A binder for this site, on a secreted protein from Mycobacteriaceae, has to cover two kinds of surface: strands where glycines and other small residues lie among polar and charged side chains, and a helical stretch rich in hydrophobic ones. The candidate is an 89-residue minibinder.

Target sequence: MAITRAMAAAIAVTSTAIGLASPASADDQLDGDFNLVTDGPPTIWTVTTQCNAERTCGGTVATSRGWVGAISRVAGGPWTVERRGASTGWTCPDGSTGPADLLYSFDPVTLAGTVSAMSKPGVCNDPNPQQGQQPISLQPAAPSAPPKFLDGLIP

Starting binder sequence: SLSIREVLKLAGKIVFMLFNKPKNLDEMIKELIEEMKKKGLNNEEIRETLERLKKILRERFDFKGFGGKFTEKDADELFEKAFKILDKQ

The two are predicted to dock like this:
Amino acid sequence: MAITRAMAAAIAVTSTAIGLASPASADDQLDGDFNLVTDGPPTIWTVTTQCNAERTCGGTVATSRGWVGAISRVAGGPWTVERRGASTGWTCPDGSTGPADLLYSFDPVTLAGTVSAMSKPGVCNDPNPQQGQQPISLQPAAPSAPPKFLDGLIP
Amino acid sequence: SLSIREVLKLAGKIVFMLFNKPKNLDEMIKELIEEMKKKGLNNEEIRETLERLKKILRERFDFKGFGGKFTEKDADELFEKAFKILDKQ
């Protein structure tokens, strides 16, 4: 069965063809600096997680927009981040912004996903909350300087 | 002292504890302290790091997210327990 083992090793090499490489191979964790790709302004997400034996994972996202939030995933599910009352979460037709509740969701393999938003009442002069959804993704970013809002906390 | 990236990794572990509310919280806190010791920190430096982590969460963390699954009070209680455990070292 040496042939079988060699073929298994060759199959593992194809991980480079995916470009994901580390296949996050088993860790299930999501760690690093990412560009949050949207149709809006660029944002860097610095993500740090850990997982338990049940493959439930969680940790923090620290963003270039100046906030820190929770990110979590259960086995088989997407990475999710929830923000309530994000002050610029909704963009009105005139370009102004207002608060919205946001739910980010990313596929654990591709890191493609969606952000769902529900505006707060009164946003865009509309007493009724509006809902919307757009595609997003996390793309690996070059290691970069720490988020600026943390500069005063570095020793 | 730890780099800000290392501090953010520790913050992620703390948020994981708050989010999952583990039965073995004291053991997980001891492991966090031991991790800092393995990085070469003495107890004073570990206390300073815990204070920085507490400040980051207090000032920048979005506690409203995830429907309030954990609160500022939960975080304060975790840090109080961590300081008590450290003081026993």

All structures and outcomes described here are computed predictions, plausible but not verified by measurement.

The first mutant, F19L, is predicted to bind far more tightly than the start. In the binder's first helix, phenylalanine lies against the target's polar S72, whereas leucine settles over target G58. The smaller aliphatic side chain may fit better where glycine leaves the strand exposed. Although binder F66 loses contacts with target T80 and E82, the swap is carried forward.

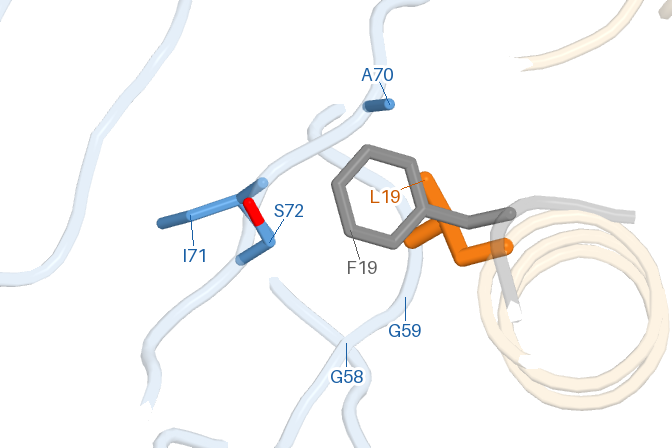
F19L, with the old side chain gray, the new one orange, and target G58, A70 and S72 among the residues in blue. In every panel, a dashed line is a polar contact in that particular model; the text goes by what most predictions agree on, which may be fewer bonds.

For the I56F mutant, we would expect stronger binding than for the best design so far. Isoleucine, in the binder's third helix, touches target L153; phenylalanine also reaches V68, plausibly bridging the hydrophobic parts of the target's helix and strands. Binder V7 and L8 also gain contact with target L153. The swap is kept.

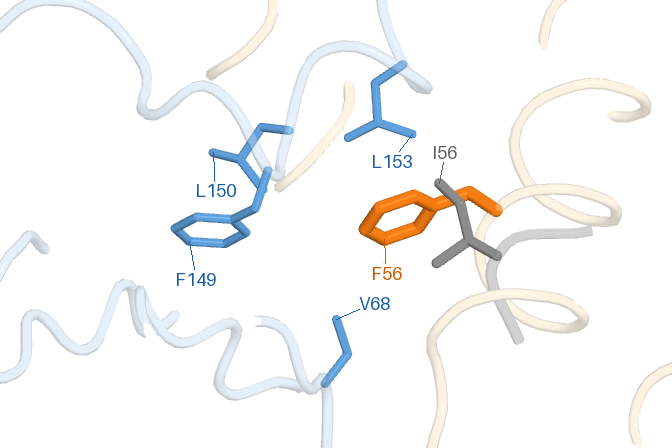
I56F beside target V68, F149, L150 and L153.

If L19I is applied, predicted binding stays flat. Leucine rests on target G58 and A70, while its isomer only grazes that patch. The looser contact carries no evident cost, but with no gain, leucine stays.

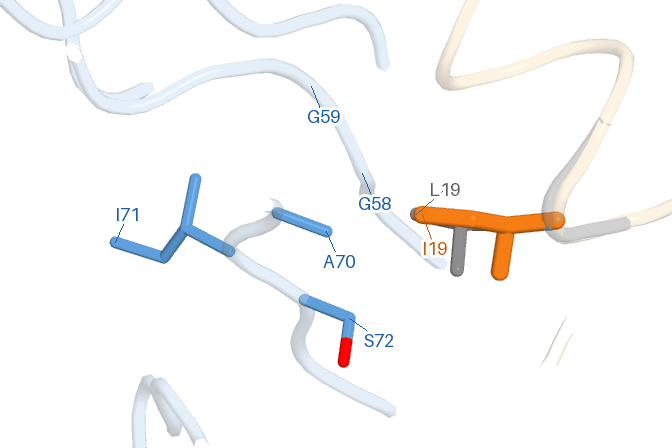
L19I near target G58, G59, A70 and I71.

With F16L/F66D, the modelled affinity falls sharply. In the first helix, leucine keeps the ring's contacts with target Q50, C57 and G58 but loses C51 and N52. In the binder's loop, aspartate gives up target A70 and sits near the like-charged E82. Either reduced coverage or charge repulsion could be responsible, and both swaps are dropped.

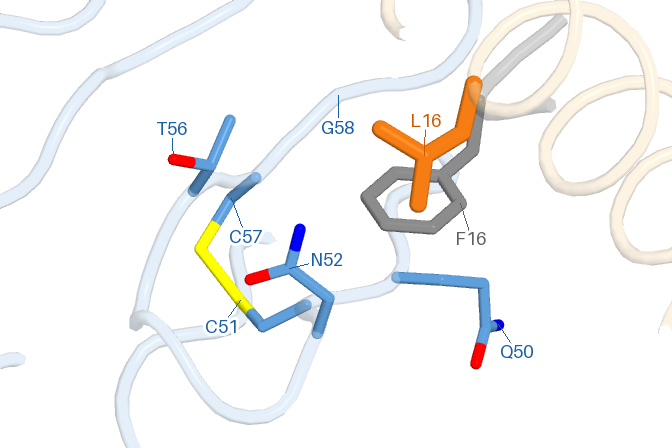
F16L against target Q50, C51, N52, C57 and G58.

I4G/L8M is predicted to leave the binder holding the target about as tightly. Glycine sheds nearly all of the first helix's contact at position 4 with target P146, L150, L153 and I154. Methionine retains leucine's partners, target L150 and L153, adding T60, A62 and a backbone hydrogen bond to T48. Loss and gain may cancel; neither swap is kept.

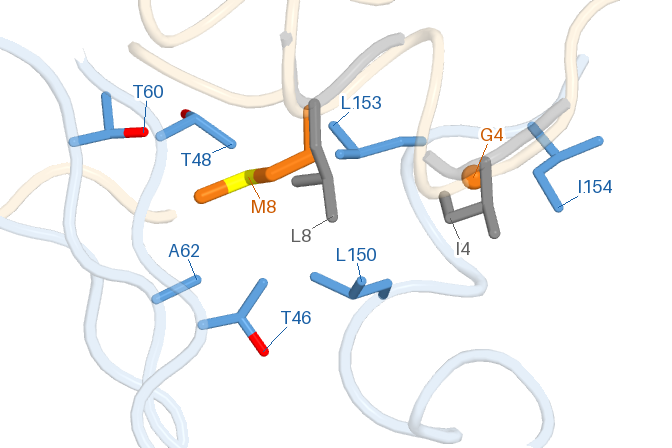
I4G/L8M among target T48, T60, A62, L150, L153 and I154.

For K9Y/F61Q, computed binding goes down steeply. Tyrosine in the first helix preserves lysine's contact with target T48 and adds a hydrogen bond to Q50. In the loop, glutamine abandons the ring's seat on target V68, G69 and A70, only brushing W67 and R83, and binder D62 loses its backbone pairing with target V68. Disruption of this loop seems the likelier cause, though neither swap is isolated. Both are discarded.

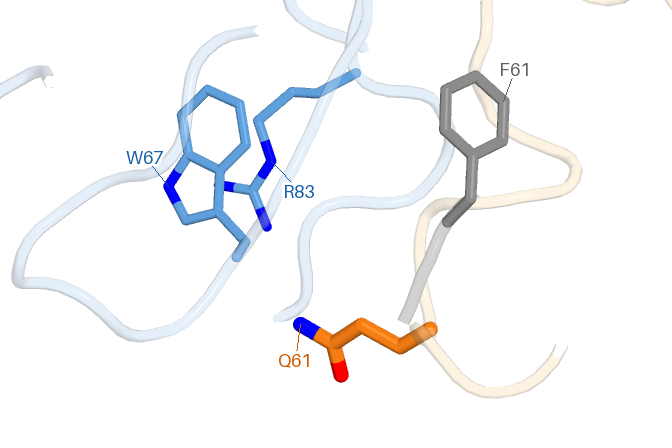
F61Q near target W67 and R83, with the old binder overlaid on the new pose.

We would expect the A11Y/F66K mutant to bind on par with the best design so far. Where alanine in the first helix hardly reaches target T60, tyrosine covers T60 and V68. Lysine keeps the loop's contact with target A70 and adds hydrogen bonds to S72, T80 and, through its backbone, E82. These bonds may merely replace those made with water, and the pair is set aside.

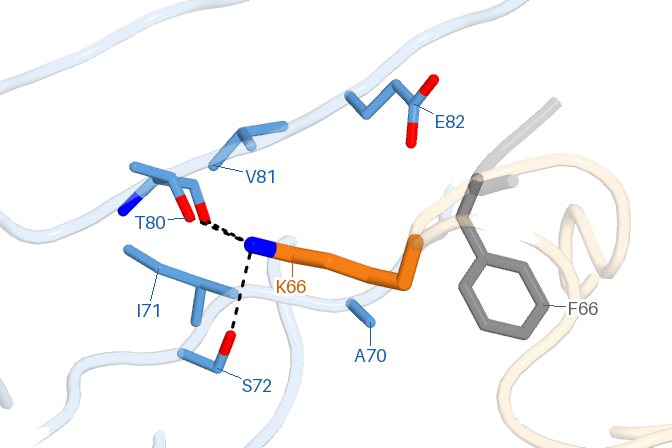
F66K beside target A70, S72, T80 and E82.

If A11M/F66V is applied, binding is predicted to go up. Methionine turns alanine's marginal touch on target T60 into steady packing, while valine retains little of phenylalanine's contact with target A70. A flexible nonpolar chain could suit threonine's methyl group, but the credit cannot be assigned to either swap alone. Both are carried forward.

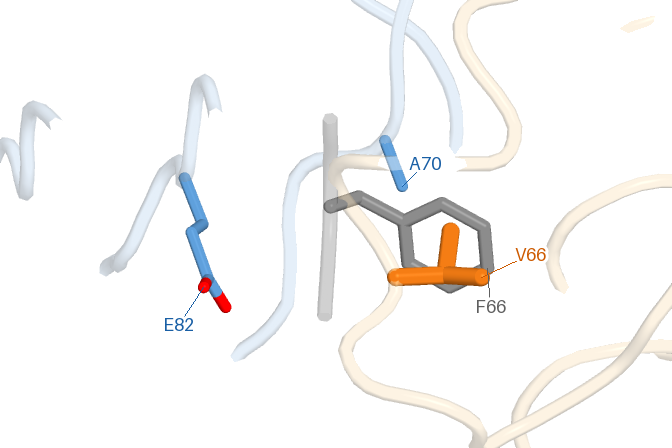
F66V near target A70 and E82.

With R60H/G67L, the predicted affinity stays where it was. Histidine in the third helix lies against target F149, as arginine does, and pairs its backbone with V68. Leucine gives the loop a contact with target R84, which glycine scarcely reaches. The additions bring no clear benefit and are not retained.

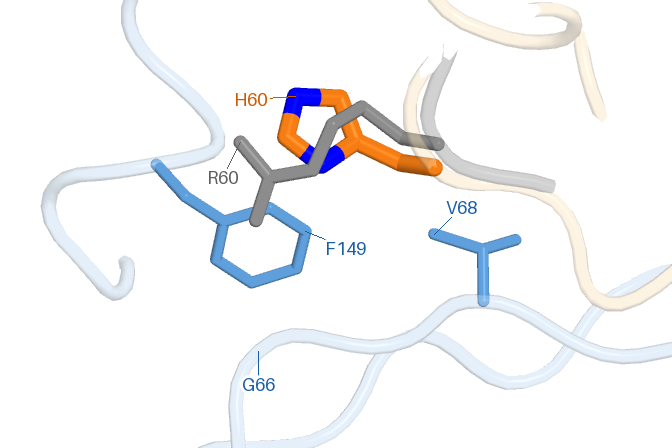
R60H beside target G66, V68 and F149.

In the model, I4L/G67Q leaves binding just as tight. Leucine meets the same hydrophobic cluster as isoleucine, target P146, L150, L153 and I154, as befits a conservative swap. Glutamine adds a hydrogen bond to target R84, for which water probably competes. The best design so far stands.

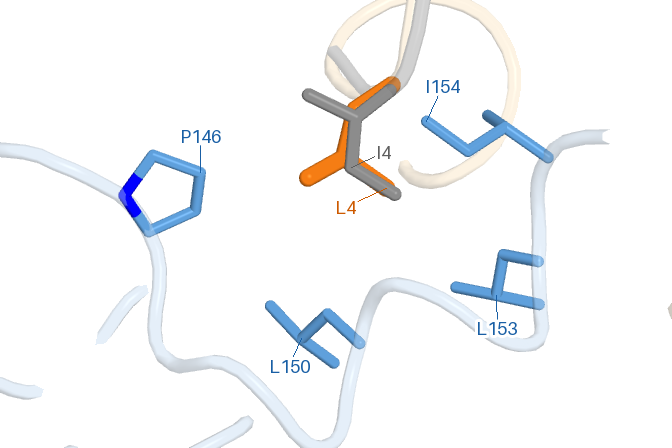
I4L among target P146, L150, L153 and I154.

For K13Y, predicted binding stays put. Lysine in the first helix only skims target Q50, whereas tyrosine leans on both Q50 and L20. This position may be too peripheral for extra contact to matter, and lysine remains.

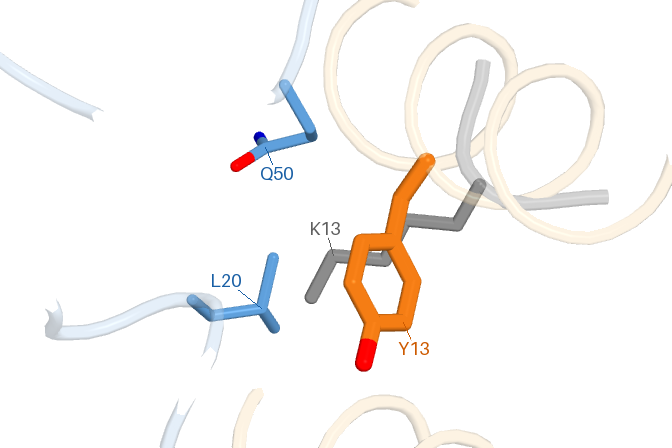
K13Y beside target L20 and Q50.

For the R60S mutant, we would expect binding to match the best design so far. Serine loses arginine's contact with target F149 and only just reaches V68. The swap is not adopted, but it suggests that neither length nor positive charge is essential here.

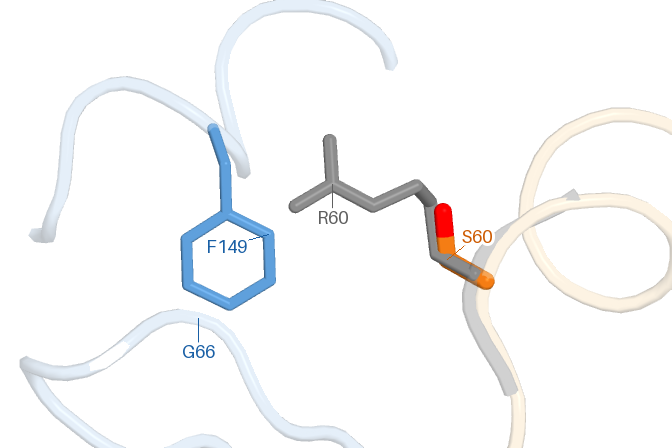
R60S near target G66 and F149.

If R60F/G67N is introduced, computed binding holds level. Phenylalanine takes over arginine's contact with target F149 and pairs its backbone with V68, while asparagine hydrogen-bonds to target R84, as glycine does not. Binder D62 trades its contacts with target W67 for a salt bridge to R83. These exchanges may balance out, and neither swap is kept.

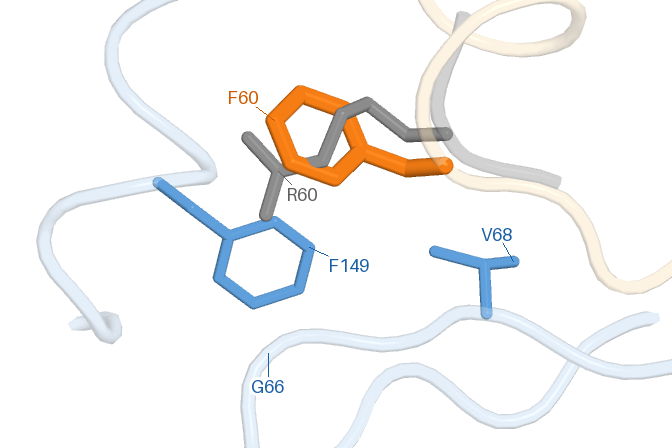
R60F beside target G66, V68 and F149.

With K13R, the expected affinity is essentially unchanged. Arginine preserves the charge and sits more fully against target Q50, while binder K9 loses contact with target T48 and binder L8 gains a backbone hydrogen bond to it. Lysine is retained.

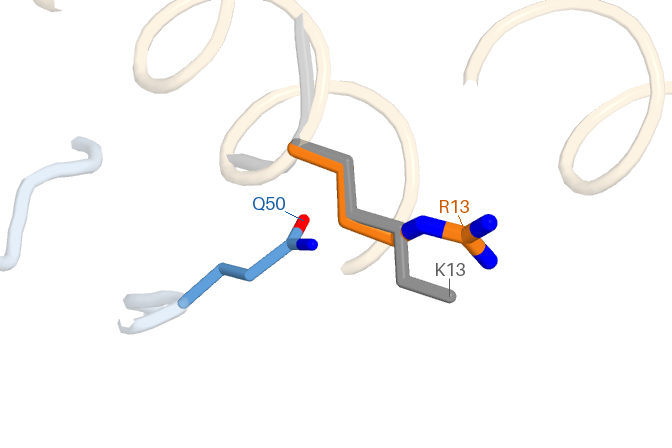
K13R next to target Q50.

L19I/N43D is predicted to leave the binder about as tightly bound. Isoleucine keeps target G58 and exchanges A70 for S72, while position 43, in the third helix, has no steady target contact with either side chain. This agrees with the neutral result for L19I alone, and the pair is not adopted.

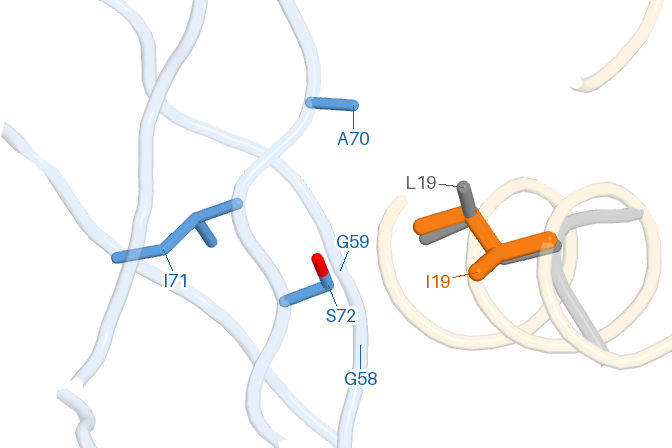
L19I near target G58, A70 and S72.

For K13I, modelled binding holds steady. Isoleucine replaces lysine's glancing contact with packing against target L20 and Q50, and binder K9 shifts from target T48 to a salt bridge with D31. Aromatic, cationic and aliphatic side chains thus fare alike at position 13, so lysine stays.

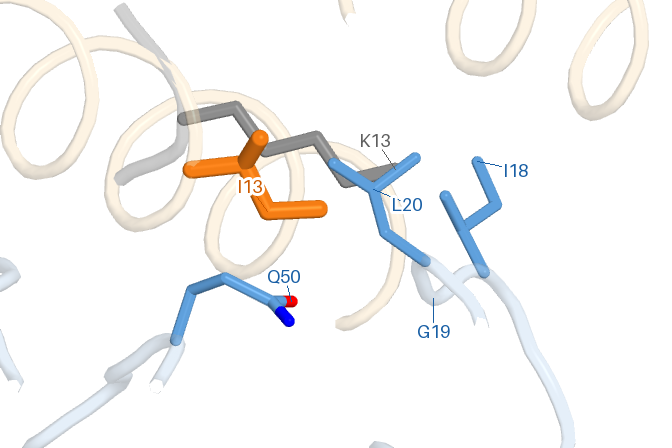
K13I among target I18, G19, L20 and Q50.

For the F56M/F61V mutant, we would expect weaker binding than for the best design so far. Binder F56 spans target V68, F149, L150 and L153, but methionine meets I154 and P155 instead. Valine at position 61 keeps target V68 while losing G69 and A70. Removing both rings probably thins the hydrophobic cover around target V68, although their shares cannot be separated. Both swaps are rejected.

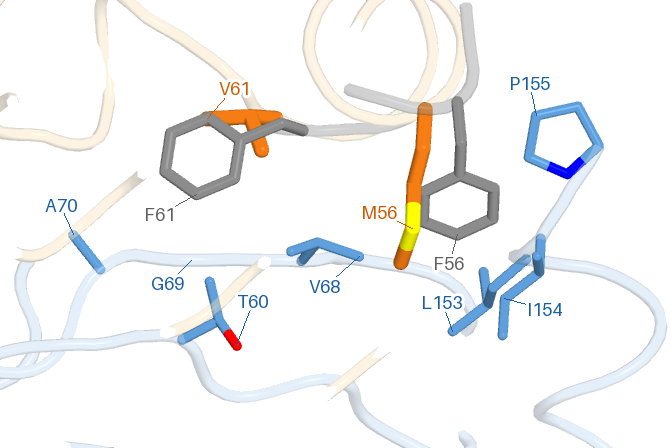
F56M/F61V among target V68, G69, A70, L153, I154 and P155.

The best design overall carries A11M/F19L/I56F/F66V. It is predicted to bind far more tightly than the start, through a confidently modelled interface.

Final binder sequence: SLSIREVLKLMGKIVFMLLNKPKNLDEMIKELIEEMKKKGLNNEEIRETLERLKKFLRERFDFKGVGGKFTEKDADELFEKAFKILDKQ

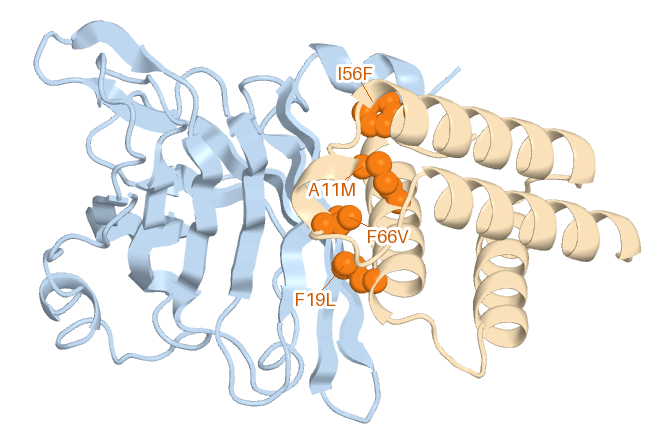
The final complex, with the target pale blue, the binder pale orange and the side chains of A11M/F19L/I56F/F66V as orange spheres.

The predictions favor a binder that covers the target's strands and helical stretch with well-fitted nonpolar side chains. Binder position 19 prefers leucine or isoleucine to phenylalanine over target G58, while position 56 prefers phenylalanine between target V68 and L153. Binder M11 and V66 are favored as a pair. Binder F16, over target Q50 to N52, C57 and G58, and binder F61, over target V68 to A70, appear worth preserving, although that evidence comes from double mutants.

Binder positions 13, 60 and 67 tolerate varied chemistry, and extra contacts there bring no clear predicted gain. The changes to avoid are those in the mutants predicted to bind more weakly: smaller or polar replacements for the binder's rings at 16, 56 and 61, and an acidic side chain at 66 beside target E82.